The target was a NIF system FeS cluster assembly NifU C-terminal domain-containing protein from Candidatus Uhrbacteria.

Target sequence: MDARLQIEEGIAHLKPILASAGRAIDVVEVATPKAVIRLSGFCGGCACSDSYKQGLRDLIAERCPELTDISFIEV

Starting minibinder sequence: QEVRVRLDRVSDDMEYLKNMAIAIGHPEDGAEPPRDYPVTAEQEADPSIFRVTLREPIERGWVVHVALMAFFRDGDRRRMEFATATLRPN

Folding the sequences together gives this model.
Amino acid sequence: MDARLQIEEGIAHLKPILASAGRAIDVVEVATPKAVIRLSGFCGGCACSDSYKQGLRDLIAERCPELTDISFIEV
Amino acid sequence: QEVRVRLDRVSDDMEYLKNMAIAIGHPEDGAEPPRDYPVTAEQEADPSIFRVTLREPIERGWVVHVALMAFFRDGDRRRMEFATATLRPN
């Protein structure tokens, strides 16, 4: 199974609780060793999004350890 | 304030690695936007049970939804298990 699908499957569980607060997580690009993730609708404060970023890094490290260059786009 | 959640597929044979816990509060009257509550989670002696702790009290008239994602090693496989819960003010 390709790495994009592995990441999508992992975050699918979080989508409903996030959507209830107007938030979304999207996989923008996966090209080993790189992944680009978009965080939409999170508060403007960096502290709120920082814990989500760390959680997503942990998820990707567990499911797709070959993806070592993870970057985030915040909108 | 705390809630216990059960991860039904977790067994003694699995090695707990780490978790991601989120808590989002919603005012029931819709007068304010939803917000995150600081939250932590710890595995209990029963490996399928996690104690999820909000680090702030829940405001009167608010409901907090909790999601827990926990990561395990099951032999050579990596597993992710998920649970949710709802909390109200005491």

All structures and all gains or losses in binding were computed predictions, and none was checked by experiment.

Round 1 introduced Lys18→Arg + Met69→Trp into the binder. Lys18, on strand 2, had formed a salt bridge with target Asp58, and Met69, on strand 5, had lain against target Gly10, His13, Leu14 and Leu59. The pair was predicted to diminish binding sharply. Arg18 bridged to both target Asp58 and Glu62, and Trp69 hydrogen-bonded to the Gly10 backbone, but binder Met20, Ile22 and Ala67 each lost hydrophobic contact. The bulky indole may have held the sheet away from the target helix.

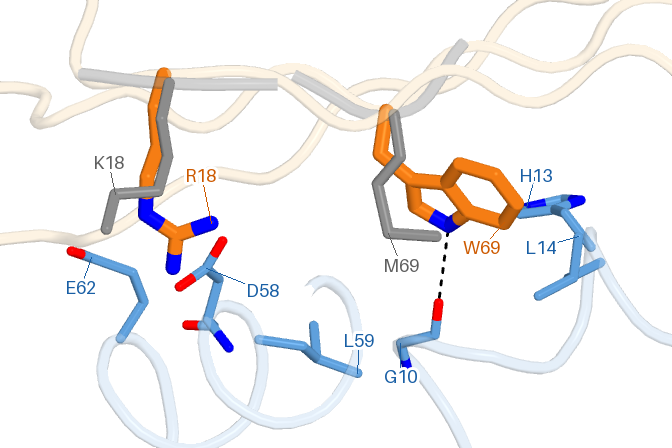
Lys18→Arg + Met69→Trp near target Leu14, Asp58 and Glu62, with old side chains gray, new ones orange and target residues blue. Here and below, any dashes link polar atoms that lie close in one sampled model; a bond that most other predictions lack is treated as absent in the text.

Round 2 made Met20→Leu + Ile24→Glu, both on strand 2. Met20 had touched target Leu14, Tyr52 and Gly55, and Ile24 had touched target Ile17, Leu18 and Ala21. By the model, the variant was far less likely to bind. It could not be placed reliably, perhaps because a carboxylate now faced a nonpolar patch.

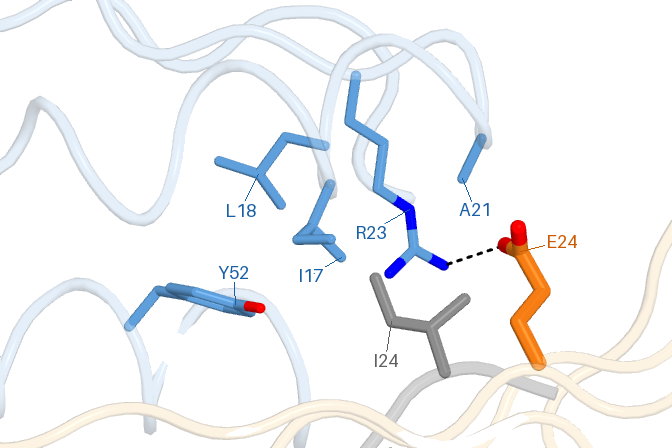
Ile24→Glu beside target Ile17, Leu18 and Ala21.

Round 3 combined Asp36→Glu + Phe82→Leu. Asp36, in a loop, had paired with target Arg23 and hydrogen-bonded to target Tyr52, while Phe82, on strand 6, had rested against target His13. These substitutions were predicted to diminish binding greatly, and no dependable complex emerged. Glutamate kept the charge, so its extra length or the loss of the aromatic ring may have mattered.

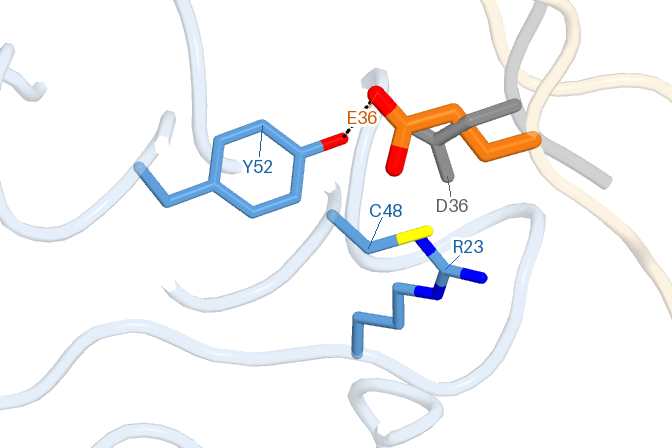
Asp36→Glu beside target Arg23, Cys48 and Tyr52.

In round 4, Phe71→Arg + Phe82→Trp replaced the strand 5 ring touching target Leu59 and Glu62 and the ring touching target His13. The model made this variant much less likely to bind. Its position was uncertain, so neither the added charge nor the larger ring could be singled out.

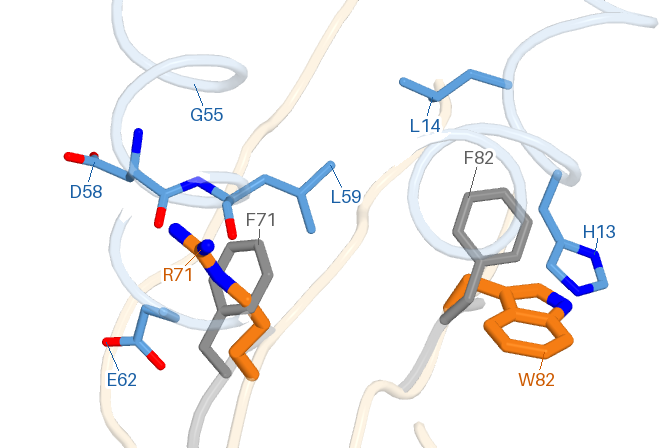
Phe71→Arg + Phe82→Trp near target His13, Leu59 and Glu62.

Round 5 tested Ile24→Glu + Arg78→Asp. Ile24 had covered the target patch around Leu18, and Arg78, on strand 6, had formed a salt bridge with target Glu62. The change was predicted to diminish binding severely, with no well-defined arrangement of the chains. Asp78 would be expected to repel Glu62, adding to the probable cost of burying Glu24.

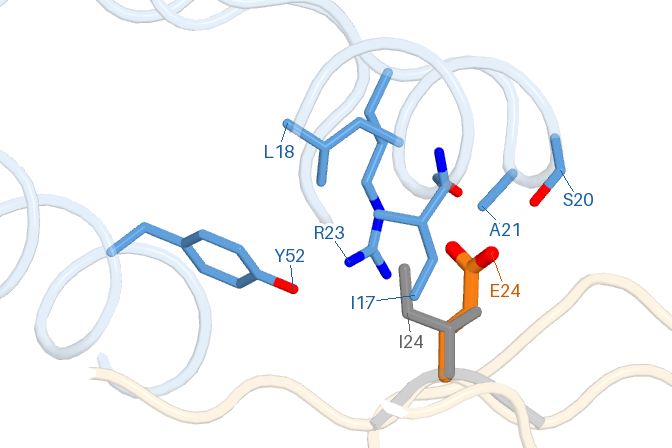
Ile24→Glu, overlaid on the parent's pose, near target Ile17, Leu18 and Ala21.

Round 6 made Met69→Ile + Phe71→Leu on strand 5, where Met69 had spanned target Gly10, His13, Leu14 and Leu59 and Phe71 had met target Leu59 and Glu62. The pair was predicted to boost binding and became the parent. Ile69 touched target Leu14 and Leu59, and Leu71 touched target Glu62 and Arg63. Although binder Lys18 lost its salt bridge, Met20 gained target Leu56, and Ile22 gained target Leu14 and Leu18. The more compact side chains probably let the sheet settle closer to the helices.

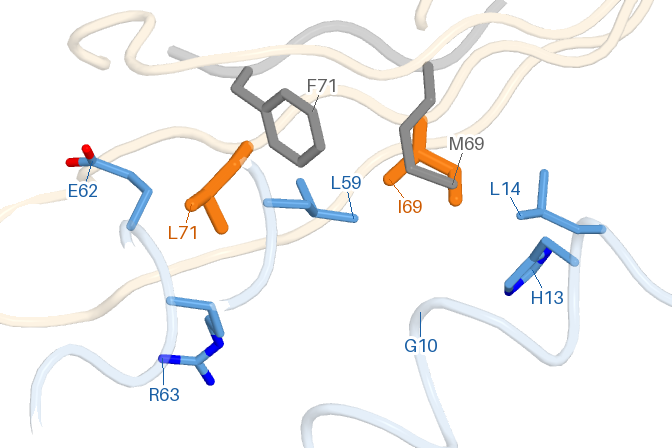
Met69→Ile + Phe71→Leu near target Leu14, Leu59, Glu62 and Arg63.

Round 7 applied Lys18→Ile + Leu71→Phe. Lys18 had lain along target Asp58, and Leu71 against target Glu62 and Arg63. The variant was less likely to bind, by the model. Ile18 touched target Asp58 and Glu62, while Phe71 reached target Gly10, Leu59 and Arg63 as binder Ile69 lost Leu59 and Met80 lost Gly10. The ring may have crowded its neighbours, and isoleucine offered no charge to complement the acidic surface.

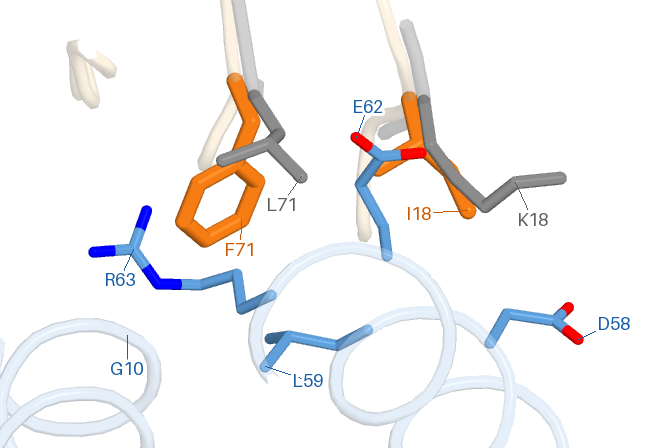
Lys18→Ile + Leu71→Phe near target Gly10, Asp58, Leu59 and Glu62.

Round 8 paired Lys18→Arg + Ala67→Pro, altering the residue beside target Asp58 and a strand 5 alanine that had initially touched target Ile17. This was predicted to diminish binding greatly, and the complex was poorly defined. Proline lacks a backbone amide hydrogen and may have disrupted the sheet.

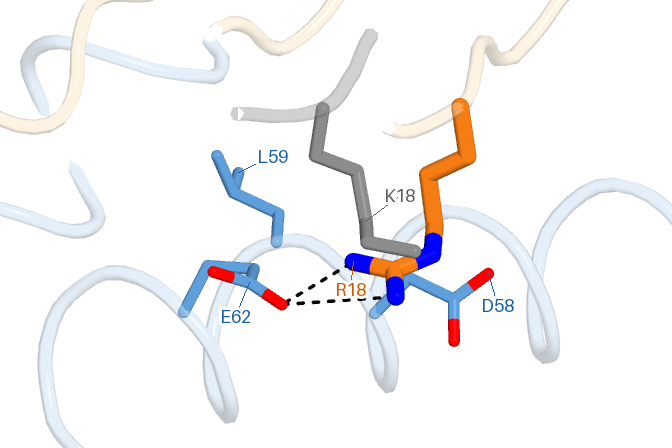
Lys18→Arg near target Asp58, Leu59 and Glu62.

Round 9 introduced Val66→Leu + Met80→Phe. Val66, on strand 5, had only grazed target Ile17, whereas Met80, on strand 6, had contacted target Gly10 and Arg63. By the model, the variant was more likely to bind, and it was carried forward as the parent. Leu66 stayed peripheral, Phe80 extended to target Glu9 and Leu59 as well, and binder Lys18 also gained Leu59. The ring plausibly filled the space left open by target Gly10, though a contribution from Leu66 could not be excluded.

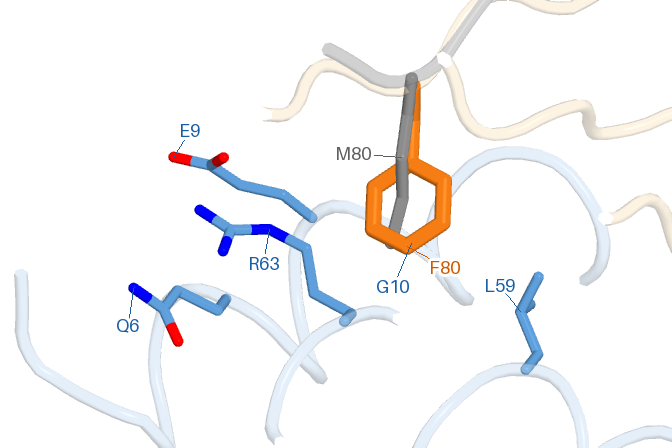
Met80→Phe near target Glu9, Gly10, Leu59 and Arg63.

Round 10 made Ile24→Val + Ala67→Arg. Ile24 had contacted target Ile17, Leu18 and Ala21, and Ala67 had just brushed target His13, Leu14 and Ile17. The substitutions were predicted to diminish binding substantially. Val24 retained only Ile17, while Arg67 hydrogen-bonded to the His13 backbone. That bond apparently did not offset reduced hydrophobic cover and a long, charged side chain in a narrow space.

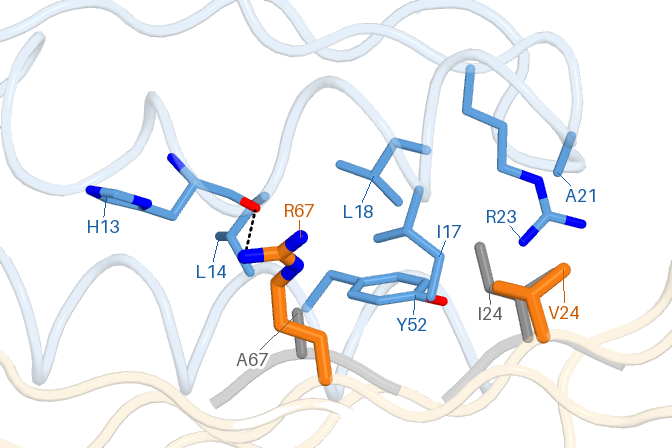
Ile24→Val + Ala67→Arg near target His13, Ile17, Leu18 and Ala21.

In round 11, Ile69→Met + Phe80→Trp changed the residue touching target His13 and Leu14 and the ring over target Glu9, Gly10, Leu59 and Arg63. The result was far less likely to bind, by the model. Met69 kept only Leu14, and Trp80 lay against target Asp58 and Leu59. Binder Lys18 regained its salt bridge but lost target Leu59 and Glu62, and binder Leu17 also lost Glu62. Tryptophan may have been too large for the site.

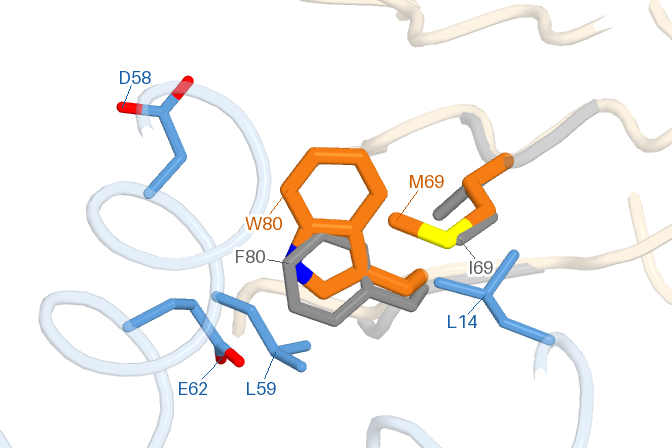
Ile69→Met + Phe80→Trp near target Leu14, Asp58 and Leu59, with the parent overlaid on the new pose.

Round 12 tested Leu17→Ala + Met20→Ser on binder strand 2. Leu17 had touched target Glu62, and Met20 had sat among target Leu14, Tyr52, Gly55 and Leu56. The pair was predicted to diminish binding steeply, and the model found no convincing placement. Serine probably left the hydrophobic pocket unfilled.

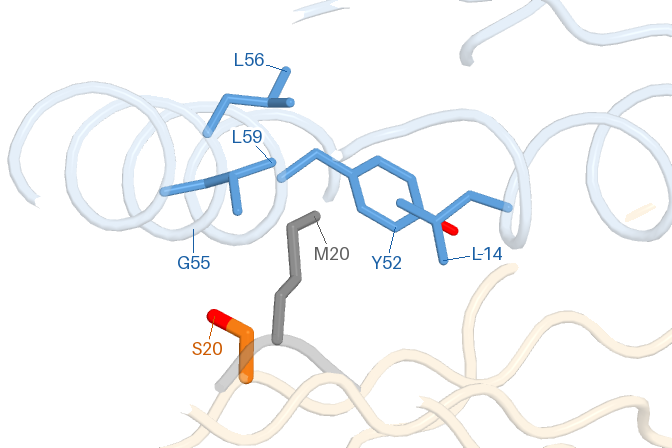
Met20→Ser near target Leu14, Tyr52, Gly55 and Leu56.

Round 13 combined Met20→Glu + Ile69→Leu, at two positions that had shared contact with target Leu14. By the model, the binder became much less likely to bind. No reliable structure was obtained, and a charge in the Met20 pocket seemed a likelier cause than the milder exchange at position 69.

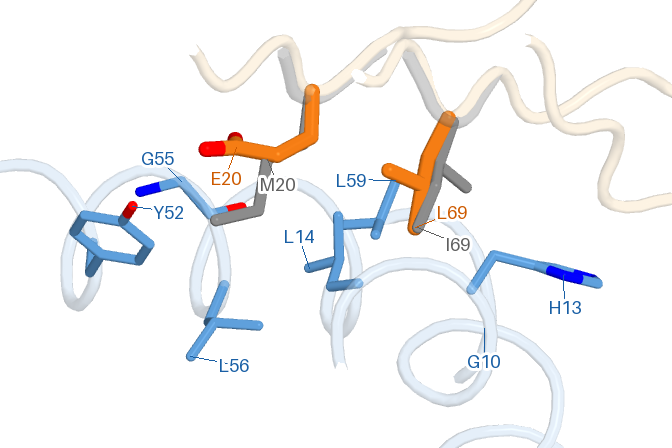
Met20→Glu + Ile69→Leu, overlaid on the parent's pose, near target His13, Leu14 and Tyr52.

Round 14 made Asp36→Leu + Ala67→Arg. Asp36 had engaged target Arg23, Cys48 and Tyr52, and Ala67 had sat close to the target helix bearing Ile17. This was predicted to diminish binding strongly, leaving the binding mode unresolved. Leucine could supply neither the salt bridge nor the hydrogen bond, and arginine may again have been too bulky.

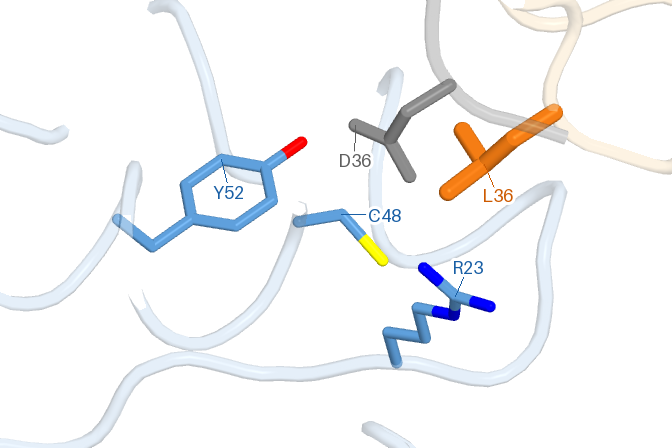
Asp36→Leu beside target Arg23, Cys48 and Tyr52.

Round 15 introduced Asp36→Met + Phe80→Met, replacing the partner of target Arg23 and the ring over target Gly10. The model rated the variant far less likely to bind and could not position it with confidence. Losing polar anchoring and aromatic cover together was a plausible explanation.

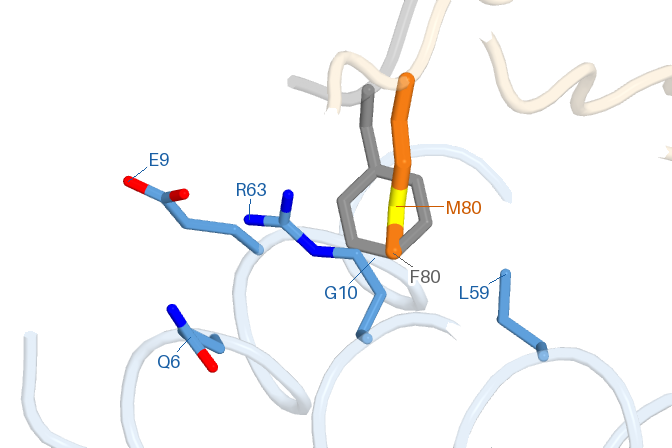
Phe80→Met near target Glu9, Gly10, Leu59 and Arg63.

In round 16, Asp36→Tyr + Phe82→Ser altered the contacts with target Arg23 and Tyr52 at one edge and with target His13 at another. The pair was predicted to diminish binding greatly, and the complex was again uncertain. Tyrosine lacked aspartate's charge and compactness, and serine probably left His13 uncovered.

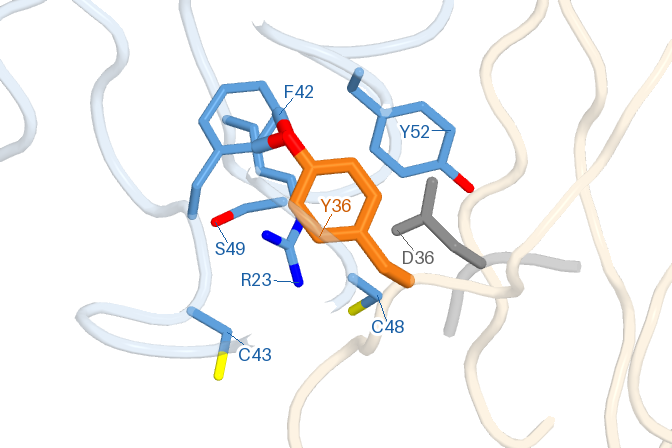
Asp36→Tyr near target Arg23, Cys48 and Tyr52.

Round 17 tested Leu71→Phe + Phe80→Met, two reversions at residues that had both touched target Arg63. The variant was much less likely to bind, by the model. Phe71 met target Leu59 and Glu62, while Met80 reached only target Gly10 and Arg63. Binder Leu17 and Lys18 shifted their contacts as in round 11. Because Leu66 was retained, the result suggested that the ring was better placed at position 80 than at 71.

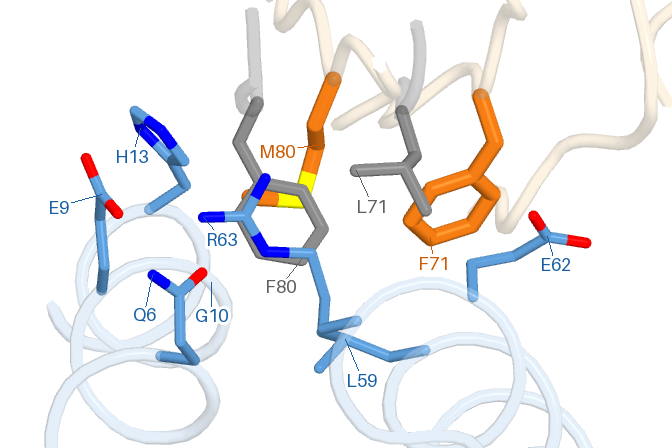
Leu71→Phe + Phe80→Met near target Gly10, Leu59, Glu62 and Arg63.

Round 18 paired Ile69→Trp + Phe80→Met, at the residues facing target His13 and Leu14 and covering target Gly10. These were predicted to diminish binding sharply. The binder shifted, bringing Trp69 against target Leu14, Gly55 and Leu56, and Met80 against target Asp58 and Leu59. The indole seemed to intrude on the pocket that Met20 had filled in the parent.

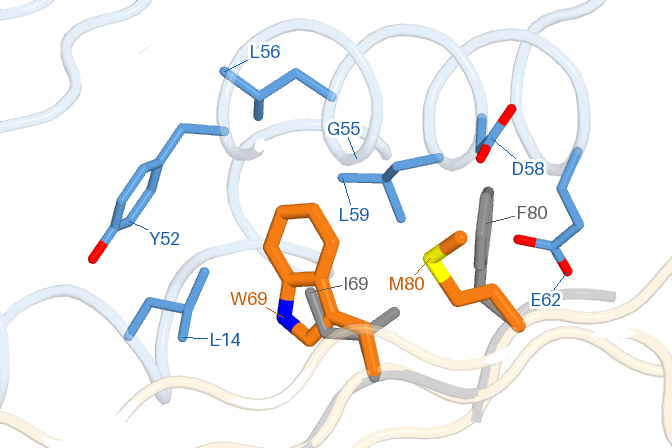
Ile69→Trp + Phe80→Met near target Leu14, Gly55, Leu56 and Leu59, with the parent overlaid on the new pose.

Round 19 made Ile22→Val + Ile69→Trp. Ile22, on strand 2, had touched target Leu14, Ile17, Leu18 and Tyr52, and Ile69 had touched target His13 and Leu14. By the model, this variant was far less likely to bind. Val22 kept only Tyr52, and Trp69 made the same contacts as in round 18. A shorter side chain beside an oversized one probably loosened the hydrophobic core of the interface.

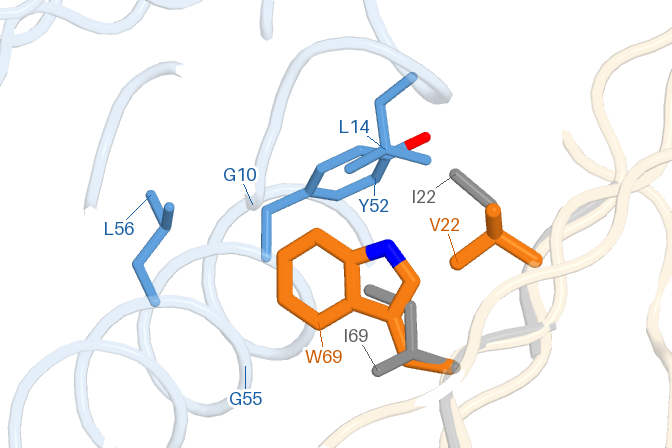
Ile22→Val + Ile69→Trp near target Leu14, Tyr52, Gly55 and Leu56, with the parent overlaid on the new pose.

The best design came from round 9 and carried Val66→Leu + Met69→Ile + Phe71→Leu + Met80→Phe. By the model, it was far more likely to bind than the starting binder, and its interface was predicted with confidence.

Final sequence: QEVRVRLDRVSDDMEYLKNMAIAIGHPEDGAEPPRDYPVTAEQEADPSIFRVTLREPIERGWVVHLALIALFRDGDRRRFEFATATLRPN

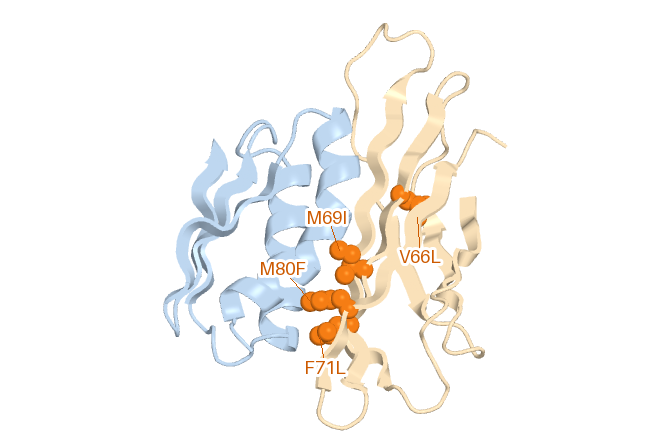
The final complex, with the target pale blue, the binder pale orange and side chains differing from the start shown as orange spheres.

Although substitutions were only tested in pairs, the predictions favored a close-fitting hydrophobic sheet against the target's helices. Binder Met20, Ile22, Ile24 and Ile69 formed its core, covering target Leu14, Ile17, Leu18, Tyr52 and Leu56. A small residue was preferred at binder position 67, leucine at 71, and phenylalanine at 80, over target Gly10, and at 82, against target His13. At the rim, the favored design paired Asp36 with target Arg23 and Tyr52, His26 with target Ser20, and Arg78 with target Glu62, and kept Lys18 near target Asp58 and Glu62.

The predictions argued against charged or shortened side chains in the core, tryptophan at binder position 69 or 80, proline or arginine at 67, and replacement of Asp36. They also disfavored trading nonpolar fit for an extra salt bridge or hydrogen bond.